Side-chain chemistry of a minibinder against an SCP2 domain

How does a small helical protein hold on to a surface that mixes oily side chains with exposed backbone and charged groups? Nonpolar atoms need close neighbors, while any polar group taken out of water needs a new partner. That is the problem posed by our target, an SCP2 domain-containing protein from Bacillales.

The target sequence is: MVKTIKEYSLADLMERIEEIFNANPGPLRGFEAVVQYDVYGEDKGTYQHTFKDGKLTIIKGVETTPHCTMQLSYDNFKKFVLGKQSGTMALLTGKVRVVGNISIGLKIESILRRYNIREPF

Our starting binder, with 68 residues, is: MTKDERTDEEMKRALKEMTNEELEEFLRAFRRKAKAKGASDMPGLEEVFKEVLKDLFGLEASDVNFPQ

The predicted pose of the binder on its target:
Amino acid sequence: MVKTIKEYSLADLMERIEEIFNANPGPLRGFEAVVQYDVYGEDKGTYQHTFKDGKLTIIKGVETTPHCTMQLSYDNFKKFVLGKQSGTMALLTGKVRVVGNISIGLKIESILRRYNIREPF
Amino acid sequence: MTKDERTDEEMKRALKEMTNEELEEFLRAFRRKAKAKGASDMPGLEEVFKEVLKDLFGLEASDVNFPQ
């Protein structure tokens, strides 16, 4: 049975995101930022996504001062990654809280849409 | 681009111009007014968005470029 995104742990999803982005790095060209995700709810953890030199590197924890921190539930994180949740509407309706550079946070949504992440993985 | 996607982009543009402090104040006011008006679709949410911009920052619709 093919594992769906609903069955992915947060750690599995982060690993898959890293694989997808680095397999097709074109949309990352020229983008440099550290984006932190503080994920809560059914699955939880703090992860930093470092975008540099056309590459995404994901670590668990906090190793640098992030440019932008996104705080959201795991369910909303999955919707965000799948492009099923507008970042603007998520911000307006309280599904995500953004600390730091909001422009970078909104840019991430645009980049994710370029990858067309879908179920099943 | 649909009208809803254009509205989403204009809202995004307006939010990008706010400091974090302004954003927190705006979001609080937006959520309160949207709930009070029962706004749940894009036209209703756009109306609330424009009202809160005016209420908090003195901005008119002409000061924020919302295309039709």
């Amino acid at each position: 049975m093919v594992k769906t995104i609903k069955e992915y742990s947060l750690a599995d999803l982060m690993e898959r995101i890293e694989e997808i982005f680095n397999a097709n790095p074109g949309p990352l060209r020229g983008f440099e930022a550290v984006v932190q995700y503080d994920v809560y709810g059914e699955d939880k953890g703090t992860y930093q996504h470092t975008f540099k030199d056309g590459k995404l590197t994901i670590i668990k924890g906090v190793e640098t001062t992030p440019h932008c921190t996104m705080q959201l539930s795991y369910d909303n994180f999955k919707k965000f990654v799948l492009g099923k949740q507008s970042g603007t509407m998520a911000l307006l309706t309280g599904k995500v809280r953004v600390v730091g550079n909001i422009s970078i946070g909104l840019k991430i949504e645009s980049i994710l849409r370029r990858y067309n992440i879908r179920e099943p993985f | 681009m649909t009208k809803d996607e254009r509205t989403d982009e204009e809202m995004k543009r307006a939010l990008k111009e706010m400091t974090n402090e302004e954003l927190e104040e705006f979001l609080r006011a937006f959520r309160r007014k949207a709930k009070a008006k029962g706004a749940s679709d894009m036209p209703g949410l756009e109306e609330v968005f424009k009202e809160v911009l005016k209420d908090l920052f003195g901005l008119e619709a002409s000061d924020v470029n919302f295309p039709q």

Every structure and outcome here is a computed view of the interface, and none is a laboratory measurement.

At the start, the binder's first helix lies against target Thr88, Leu92, Leu106 and Glu109. Its second helix meets target Leu91, Leu92, Gly100 and Ile102, and its third touches Met89 and Leu92. We compare each mutant with the reference, meaning the best design so far, and mutations are dropped unless their mutant becomes the reference. All mutations are in the binder.

We begin with Met11→Gln/Asn20→Glu, in the first and second helices. This mutant ranks far worse than the start. Met11 only grazes target Thr88 and Leu92, while Asn20 hydrogen-bonds to the backbone of target Gly100. The mutant cannot be placed reliably on the target, so we have no new contacts to inspect. Glutamate lacks asparagine's side-chain hydrogen-bond donor, a possible cause, but we cannot separate the two mutations.

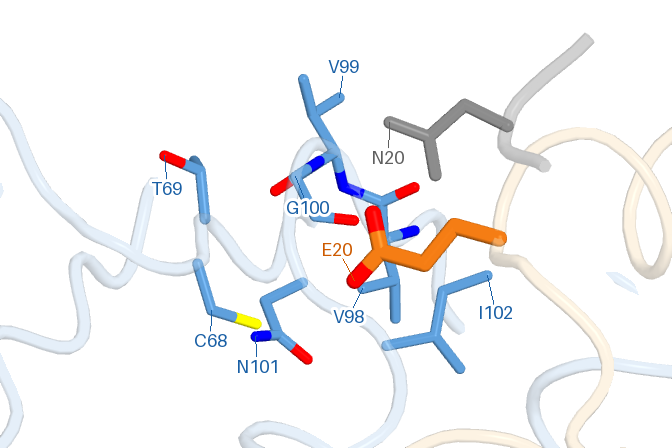
Asn20→Glu is overlaid on the starting pose near target Gly100, Asn101 and Ile102, with the old side chain gray, the new one orange and target residues blue. Throughout, dashed lines are the polar contacts of just the one model drawn; the discussion ignores those that don't recur across predictions.

Next comes Lys16→Leu, in the first helix, and computed binding goes up. Lysine rests against target Leu106. Leucine keeps that contact and also reaches target Ser103, probably giving this patch a better-fitting nonpolar cover. Elsewhere, binder Met11 meets target Met89, and binder Asp8 gains a salt bridge to target Arg113, though it also nears the like charge of Glu109. This mutant becomes the reference.

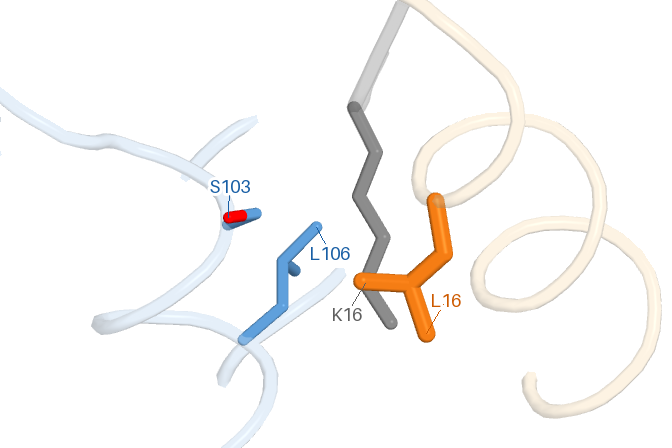
Lys16→Leu is shown beside target Ser103 and Leu106.

Lys50→Leu, in the third helix, leaves the ranking about the same. Neither side chain makes lasting contact with the target, so exchanging a charge for a hydrocarbon here presumably has little bearing on the interface. The reference keeps its lysine.

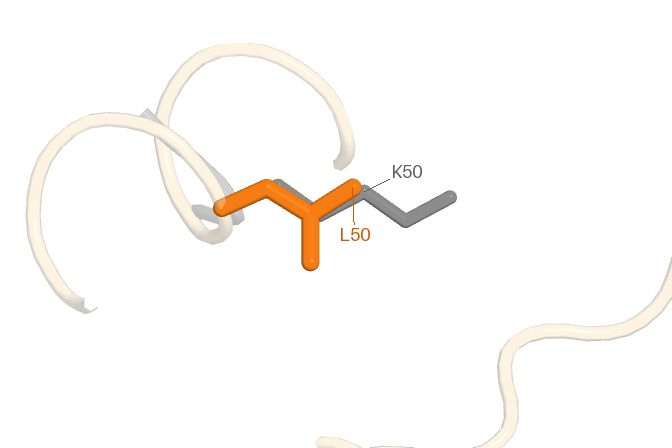
Lys50→Leu appears with no target residue close enough to draw.

Back in the first helix, Leu16→Val scores far below the reference. Valine still touches target Leu106 but no longer reaches Ser103. Binder Leu15 also loses target Leu106, and binder Asn20 loses its packing and backbone hydrogen bond with target Ile102. Being nonpolar is evidently not enough. Valine is shorter and branches right beside the backbone, which may unsettle how this part of the helix sits.

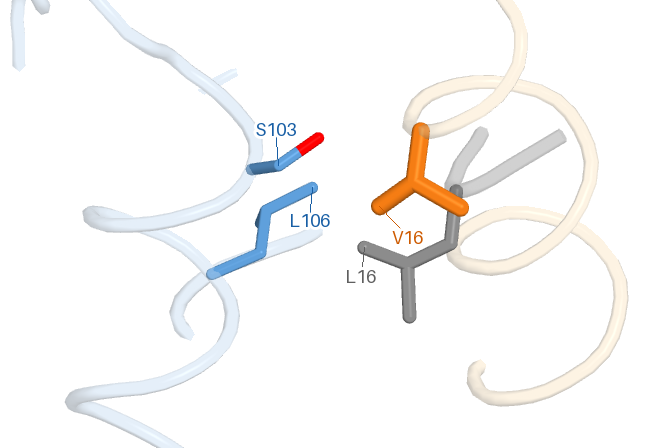
Target Ser103 and Leu106 accompany Leu16→Val.

Now take Leu45→Tyr/Lys50→Leu, both in the third helix. The pair is expected to help. In the reference, Leu45 touches target Thr93, whereas the larger tyrosine spans Thr93 and Met89, and an aromatic ring is generally a good neighbor for methionine. Position 50 still has no stable contact. Since Lys50→Leu alone changes little, tyrosine is the likely source of the gain. Both mutations are carried forward.

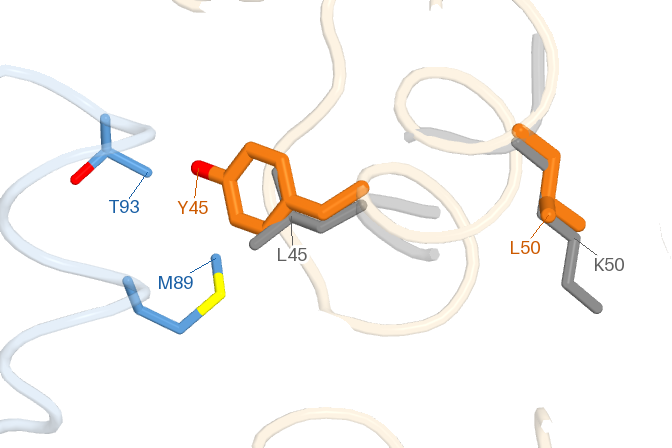
Leu45→Tyr/Lys50→Leu is shown with target Met89 and Thr93.

With Asn20→Ser, at the beginning of the second helix, the design ranks worse. In the current reference, asparagine hydrogen-bonds to the backbone of target Gly100 and Ile102 and also nestles against Ile102. Serine maintains no contact, and binder Leu15 slips off target Leu106. A hydroxyl can form hydrogen bonds, but on so short a side chain it probably cannot reach these partners.

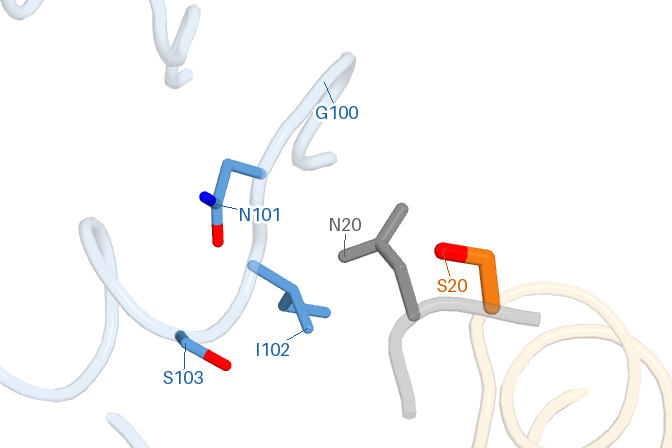
Asn20→Ser is drawn with the target stretch from Gly100 to Ser103.

Asp8→Tyr/Glu24→Ile, in the first and second helices, is predicted to be tolerated, with no clear gain. Aspartate hydrogen-bonds to target Ser86 but sits near the negative Glu109. Tyrosine instead leans on target Ser86 and Met89. Position 24 only brushes target Ile102 with either side chain. Binder Met11 gains target Met89 while binder Leu15 loses target Leu92, so gains and losses may cancel. The reference stands.

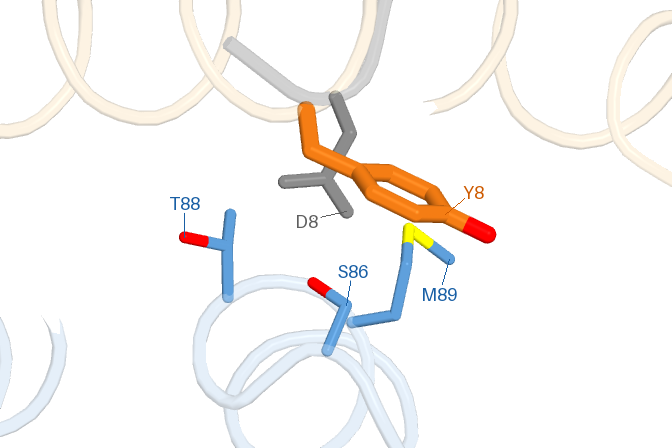
Asp8→Tyr appears among target Ser86, Thr88 and Met89.

At the same first-helix position, Asp8→Asn scores about level with the reference. The amide preserves the hydrogen bond to target Ser86 and removes the negative charge near target Glu109. We can infer that relieving this repulsion is not enough, by itself, to improve the design.

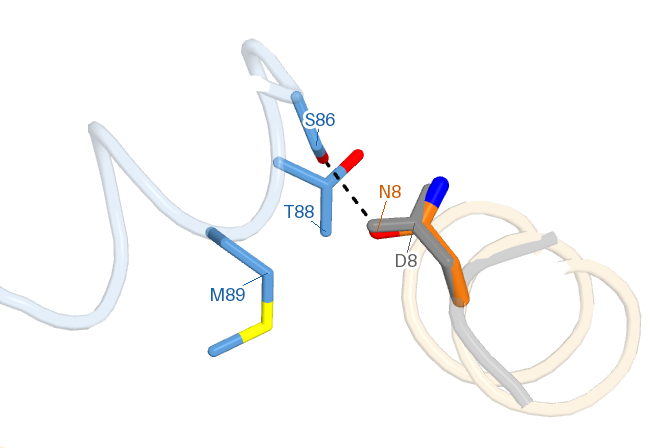
Target Ser86, Thr88 and Met89 are drawn around Asp8→Asn.

Glu17→Ala, late in the first helix, makes no appreciable difference to computed binding. Although it is next in sequence to binder Leu16, this position has no persistent target contact as either glutamate or alanine. Successive residues in a helix point in different directions, so neighbors can have very different roles.

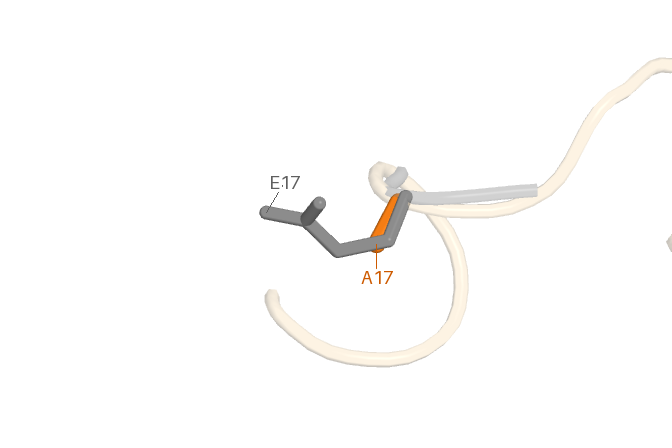
Glu17→Ala is shown without target residues, as none lies near enough.

Consider Asn20→Val in the second helix, which is predicted to be severely damaging. Valine is close to asparagine in size, but its side chain cannot hydrogen-bond to the backbone of target Gly100 or Ile102. It finds no lasting contact of its own, and binder Leu15 loses target Leu106. Similar bulk appears to be a poor substitute for the amide.

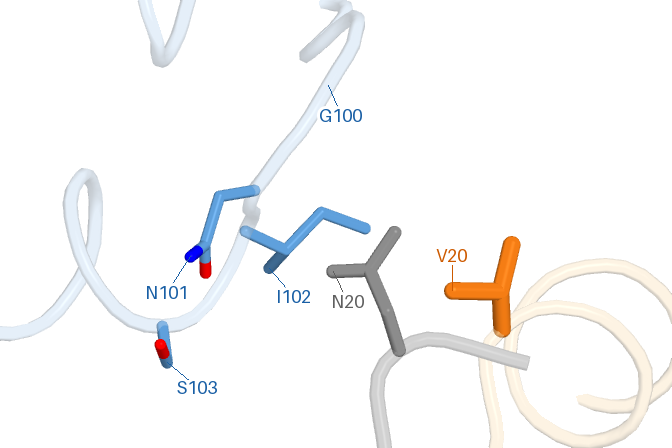
Asn20→Val is shown by target Gly100, Asn101, Ile102 and Ser103.

Put Asn20→Leu in that place, and computed binding falls steeply. Leucine does reach the target, lying against Asn101 and Ile102, but the backbone hydrogen bonds are gone. Taken with serine and valine, this suggests that the position needs both reach and polar chemistry, and that nonpolar contact cannot repay their loss.

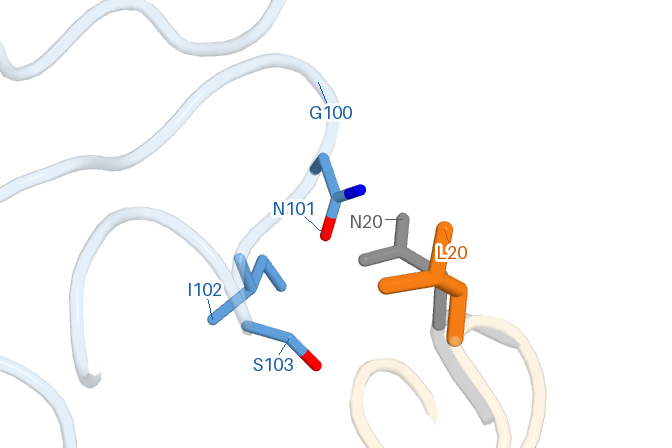
Asn20→Leu appears alongside target residues Gly100 through Ser103.

Leu15→Phe/Met42→Phe changes the first and third helices, and it ranks much worse. Leu15 bridges target Leu92 and Leu106, while phenylalanine gives up Leu106 and lies against Thr88, Leu91 and Leu92. Position 42 touches target Met89 either way. Binder Asp8 and Met11 pick up target Thr88, but binder Lys12 loses its hydrogen bond to target Ser110, and binder Asn20 lets go of target Ile102. The added bulk may shift the binder, though neither mutation is tested alone.

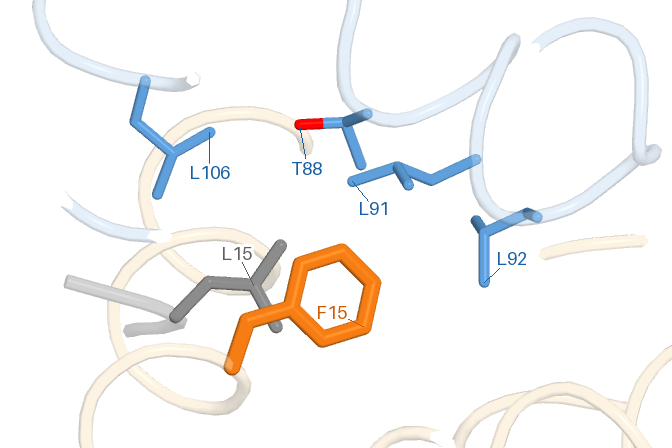
Leu15→Phe is drawn with target Thr88, Leu91, Leu92 and Leu106.

For Lys12→His/Asp55→Glu, in the first and third helices, the ranking is essentially unchanged. Lysine lies on target Leu106, forms a salt bridge with Glu109 and hydrogen-bonds to Ser110, although the positive Arg113 is close. Histidine hydrogen-bonds to target Thr88, Ser110 and the Leu106 backbone, and it touches Thr88, Leu106, Glu109 and Arg113. Position 55 stays out of the interface. Binder Leu23 gains target Leu106, while binder Leu16 loses target Ser103. The new contacts may simply offset the lost ones, including the salt bridge, and we keep the reference.

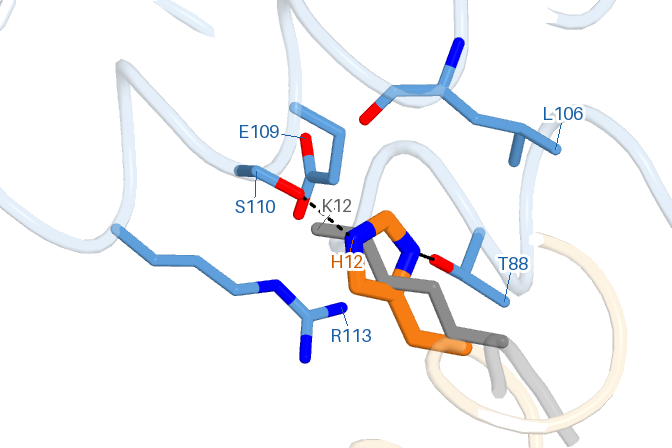
Lys12→His is shown amid target Thr88, Leu106, Glu109, Ser110 and Arg113.

Asn20→Tyr/Arg31→Leu, both in the second helix, is expected to hurt badly. Each original residue hydrogen-bonds to target backbone, Asn20 at Gly100 and Ile102, and Arg31 at Leu91 and Leu92. The arginine also rests against target Gly94. No dependable arrangement of the complex emerges for the mutant. Losing polar anchors at both ends of this stretch is a plausible reason, but the arginine's own share remains unknown.

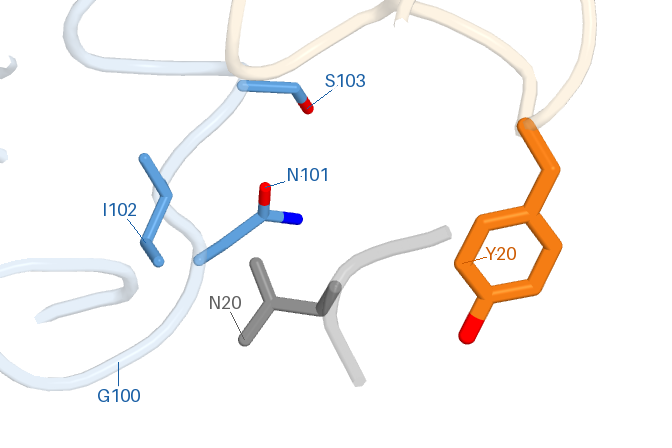
Asn20→Tyr is overlaid on the reference pose beside target Gly100 through Ser103.

We return to the first helix with Asp8→Val, which scores above the reference. Valine gives up the hydrogen bond to target Ser86, removes the charge near Glu109 and settles against Thr88 and Met89. Binder Lys12 is also no longer close to the like charge of target Arg113. Asparagine and tyrosine remove the same negative charge without a gain in their mutants, so compact nonpolar packing seems the likelier explanation. Val8 joins the reference.

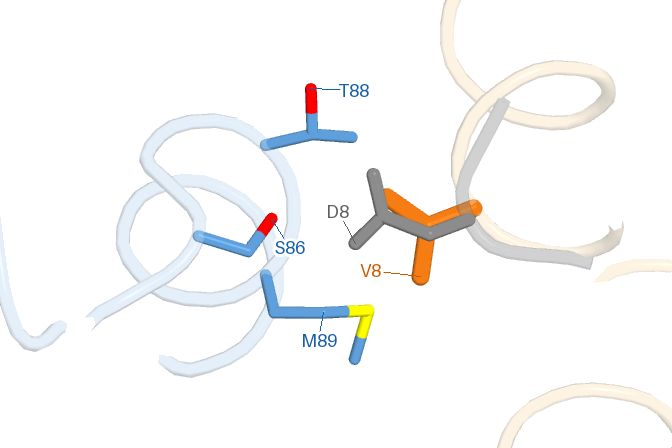
Asp8→Val is shown next to target Ser86, Thr88 and Met89.

With Lys12→Leu/Phe26→Ile, in the first and second helices, computed binding goes down. Leucine still touches target Leu106, Glu109 and Ser110, but cannot make lysine's salt bridge or hydrogen bonds. Isoleucine only skims target Leu92, where phenylalanine makes full contact. Binder Leu23 gains target Leu106, and binder Leu16 loses target Ser103. Either the missing polar bonds or the thinner cover on Leu92 could account for the decline.

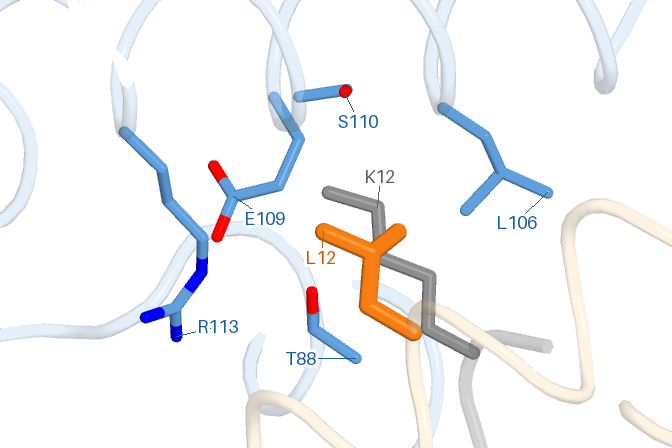
Lys12→Leu appears with target Thr88, Leu106, Glu109, Ser110 and Arg113.

Leu16→Asp, in the first helix, is predicted to be damaging. In this reference, leucine lies across target Ser103, Leu106 and Lys107, whereas aspartate hardly reaches Leu106. Binder Lys12 also loses its salt bridge to target Glu109 and its hydrogen bond to the Leu106 backbone. A short, charged side chain probably covers this patch poorly, and the larger drop seen earlier with valine suggests that shape matters as well.

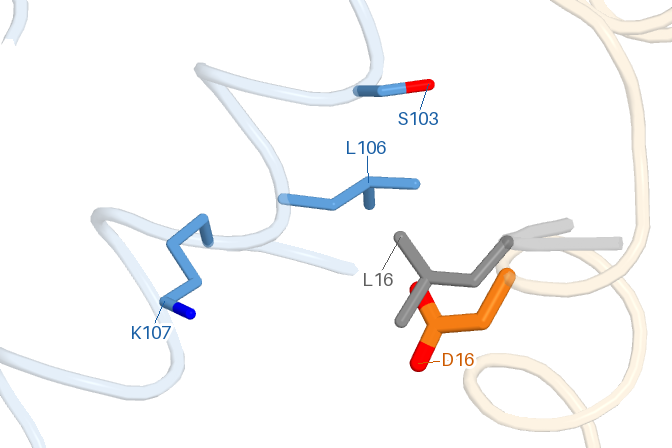
Target Ser103, Leu106 and Lys107 are shown with Leu16→Asp.

In the second helix, Leu23→Thr/Phe30→Ile ranks far below the reference. Both positions keep their partners, target Ile102 for position 23 and target Leu92 for position 30, so their own contacts do not explain the result. Around them, however, binder Leu15 and Phe26 lose target Leu92, and binder Arg31 loses its hydrogen bond to that residue's backbone. The smaller side chains may fail to support the surrounding cluster, although we cannot say which matters more.

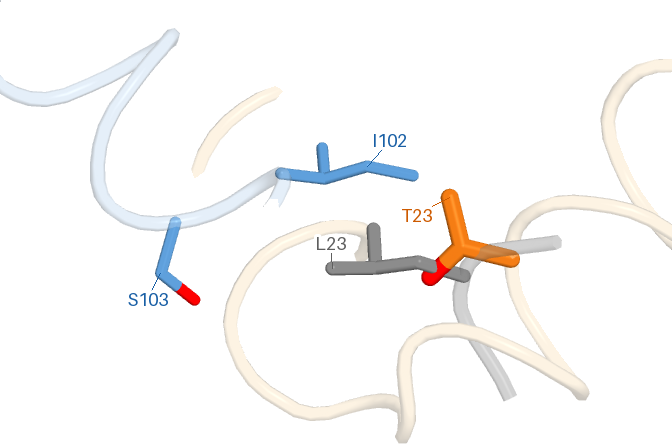
Leu23→Thr is drawn beside target Ile102 and Ser103.

Val8→Tyr/Leu15→Trp puts two aromatic residues in the first helix, and computed binding drops sharply. Tyrosine keeps valine's contacts with target Thr88 and Met89 and adds Ser86. Tryptophan leaves target Leu106 to lie against Thr88, Leu91 and Leu92. Binder Met11 gains target Thr88 and Leu92, but hydrogen bonds disappear from binder Lys12 to target Leu106 and Ser110, and from binder Asn20 to target Ile102. The resemblance to the Phe15 mutant points toward bulk at position 15, though both cases include a second mutation.

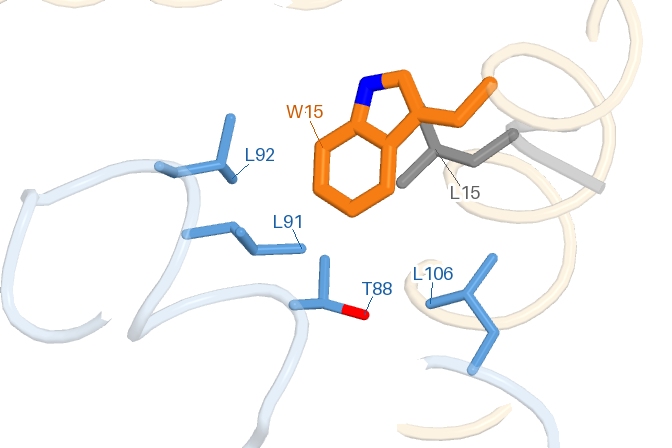
Leu15→Trp is shown among target Thr88, Leu91, Leu92 and Leu106.

The best design of the series therefore carries Asp8→Val/Lys16→Leu/Leu45→Tyr/Lys50→Leu. It ranks far better than the start, and its interface is predicted with confidence.

Its sequence is: MTKDERTVEEMKRALLEMTNEELEEFLRAFRRKAKAKGASDMPGYEEVFLEVLKDLFGLEASDVNFPQ

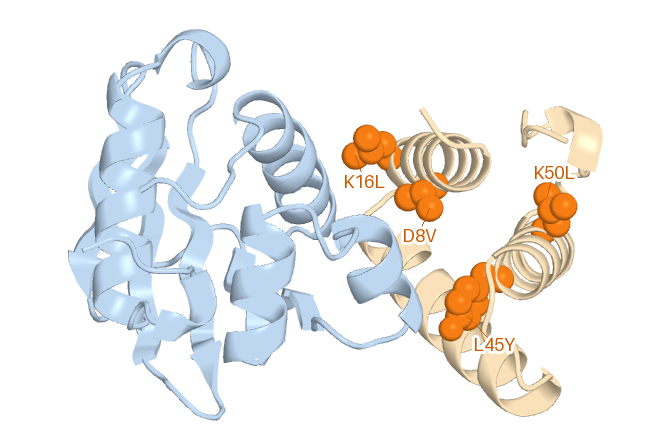
The whole final complex shows the target in pale blue and the binder in pale orange, with side chains that differ from the start as orange spheres.

So what does this target want from a binder? The predictions favor a closely fitted nonpolar face. Binder Leu15, Phe26, Leu27, Phe30 and Phe49 gather around target Leu92, while binder Leu23 and Leu27 cover target Ile102. Leucine is the favored choice at binder position 16, where it spans target Ser103, Leu106 and Lys107. Around target Met89, the predictions prefer a compact valine at binder position 8 and a tyrosine at 45, alongside binder Met42.

They also favor keeping the polar anchors. Binder Asn20 is the clearest case, since it hydrogen-bonds to the backbone of target Gly100 and Ile102 and every replacement tried ranks lower. Binder position 12 appears to suit a hydrogen-bonding side chain, lysine or histidine, facing target Glu109 and Ser110. Binder Arg31 engages the backbone of target Leu91 and Leu92, although its value is never tested alone.

The predictions argue against valine or aspartate at binder position 16 and, on the evidence of paired mutations, against large aromatics at 15 or smaller side chains at 23, 26 and 30. Changes at binder positions 17, 50 and 55, away from the interface, are expected to matter little. Above all, they favor added packing that leaves the hydrogen bonds to the target's backbone in place.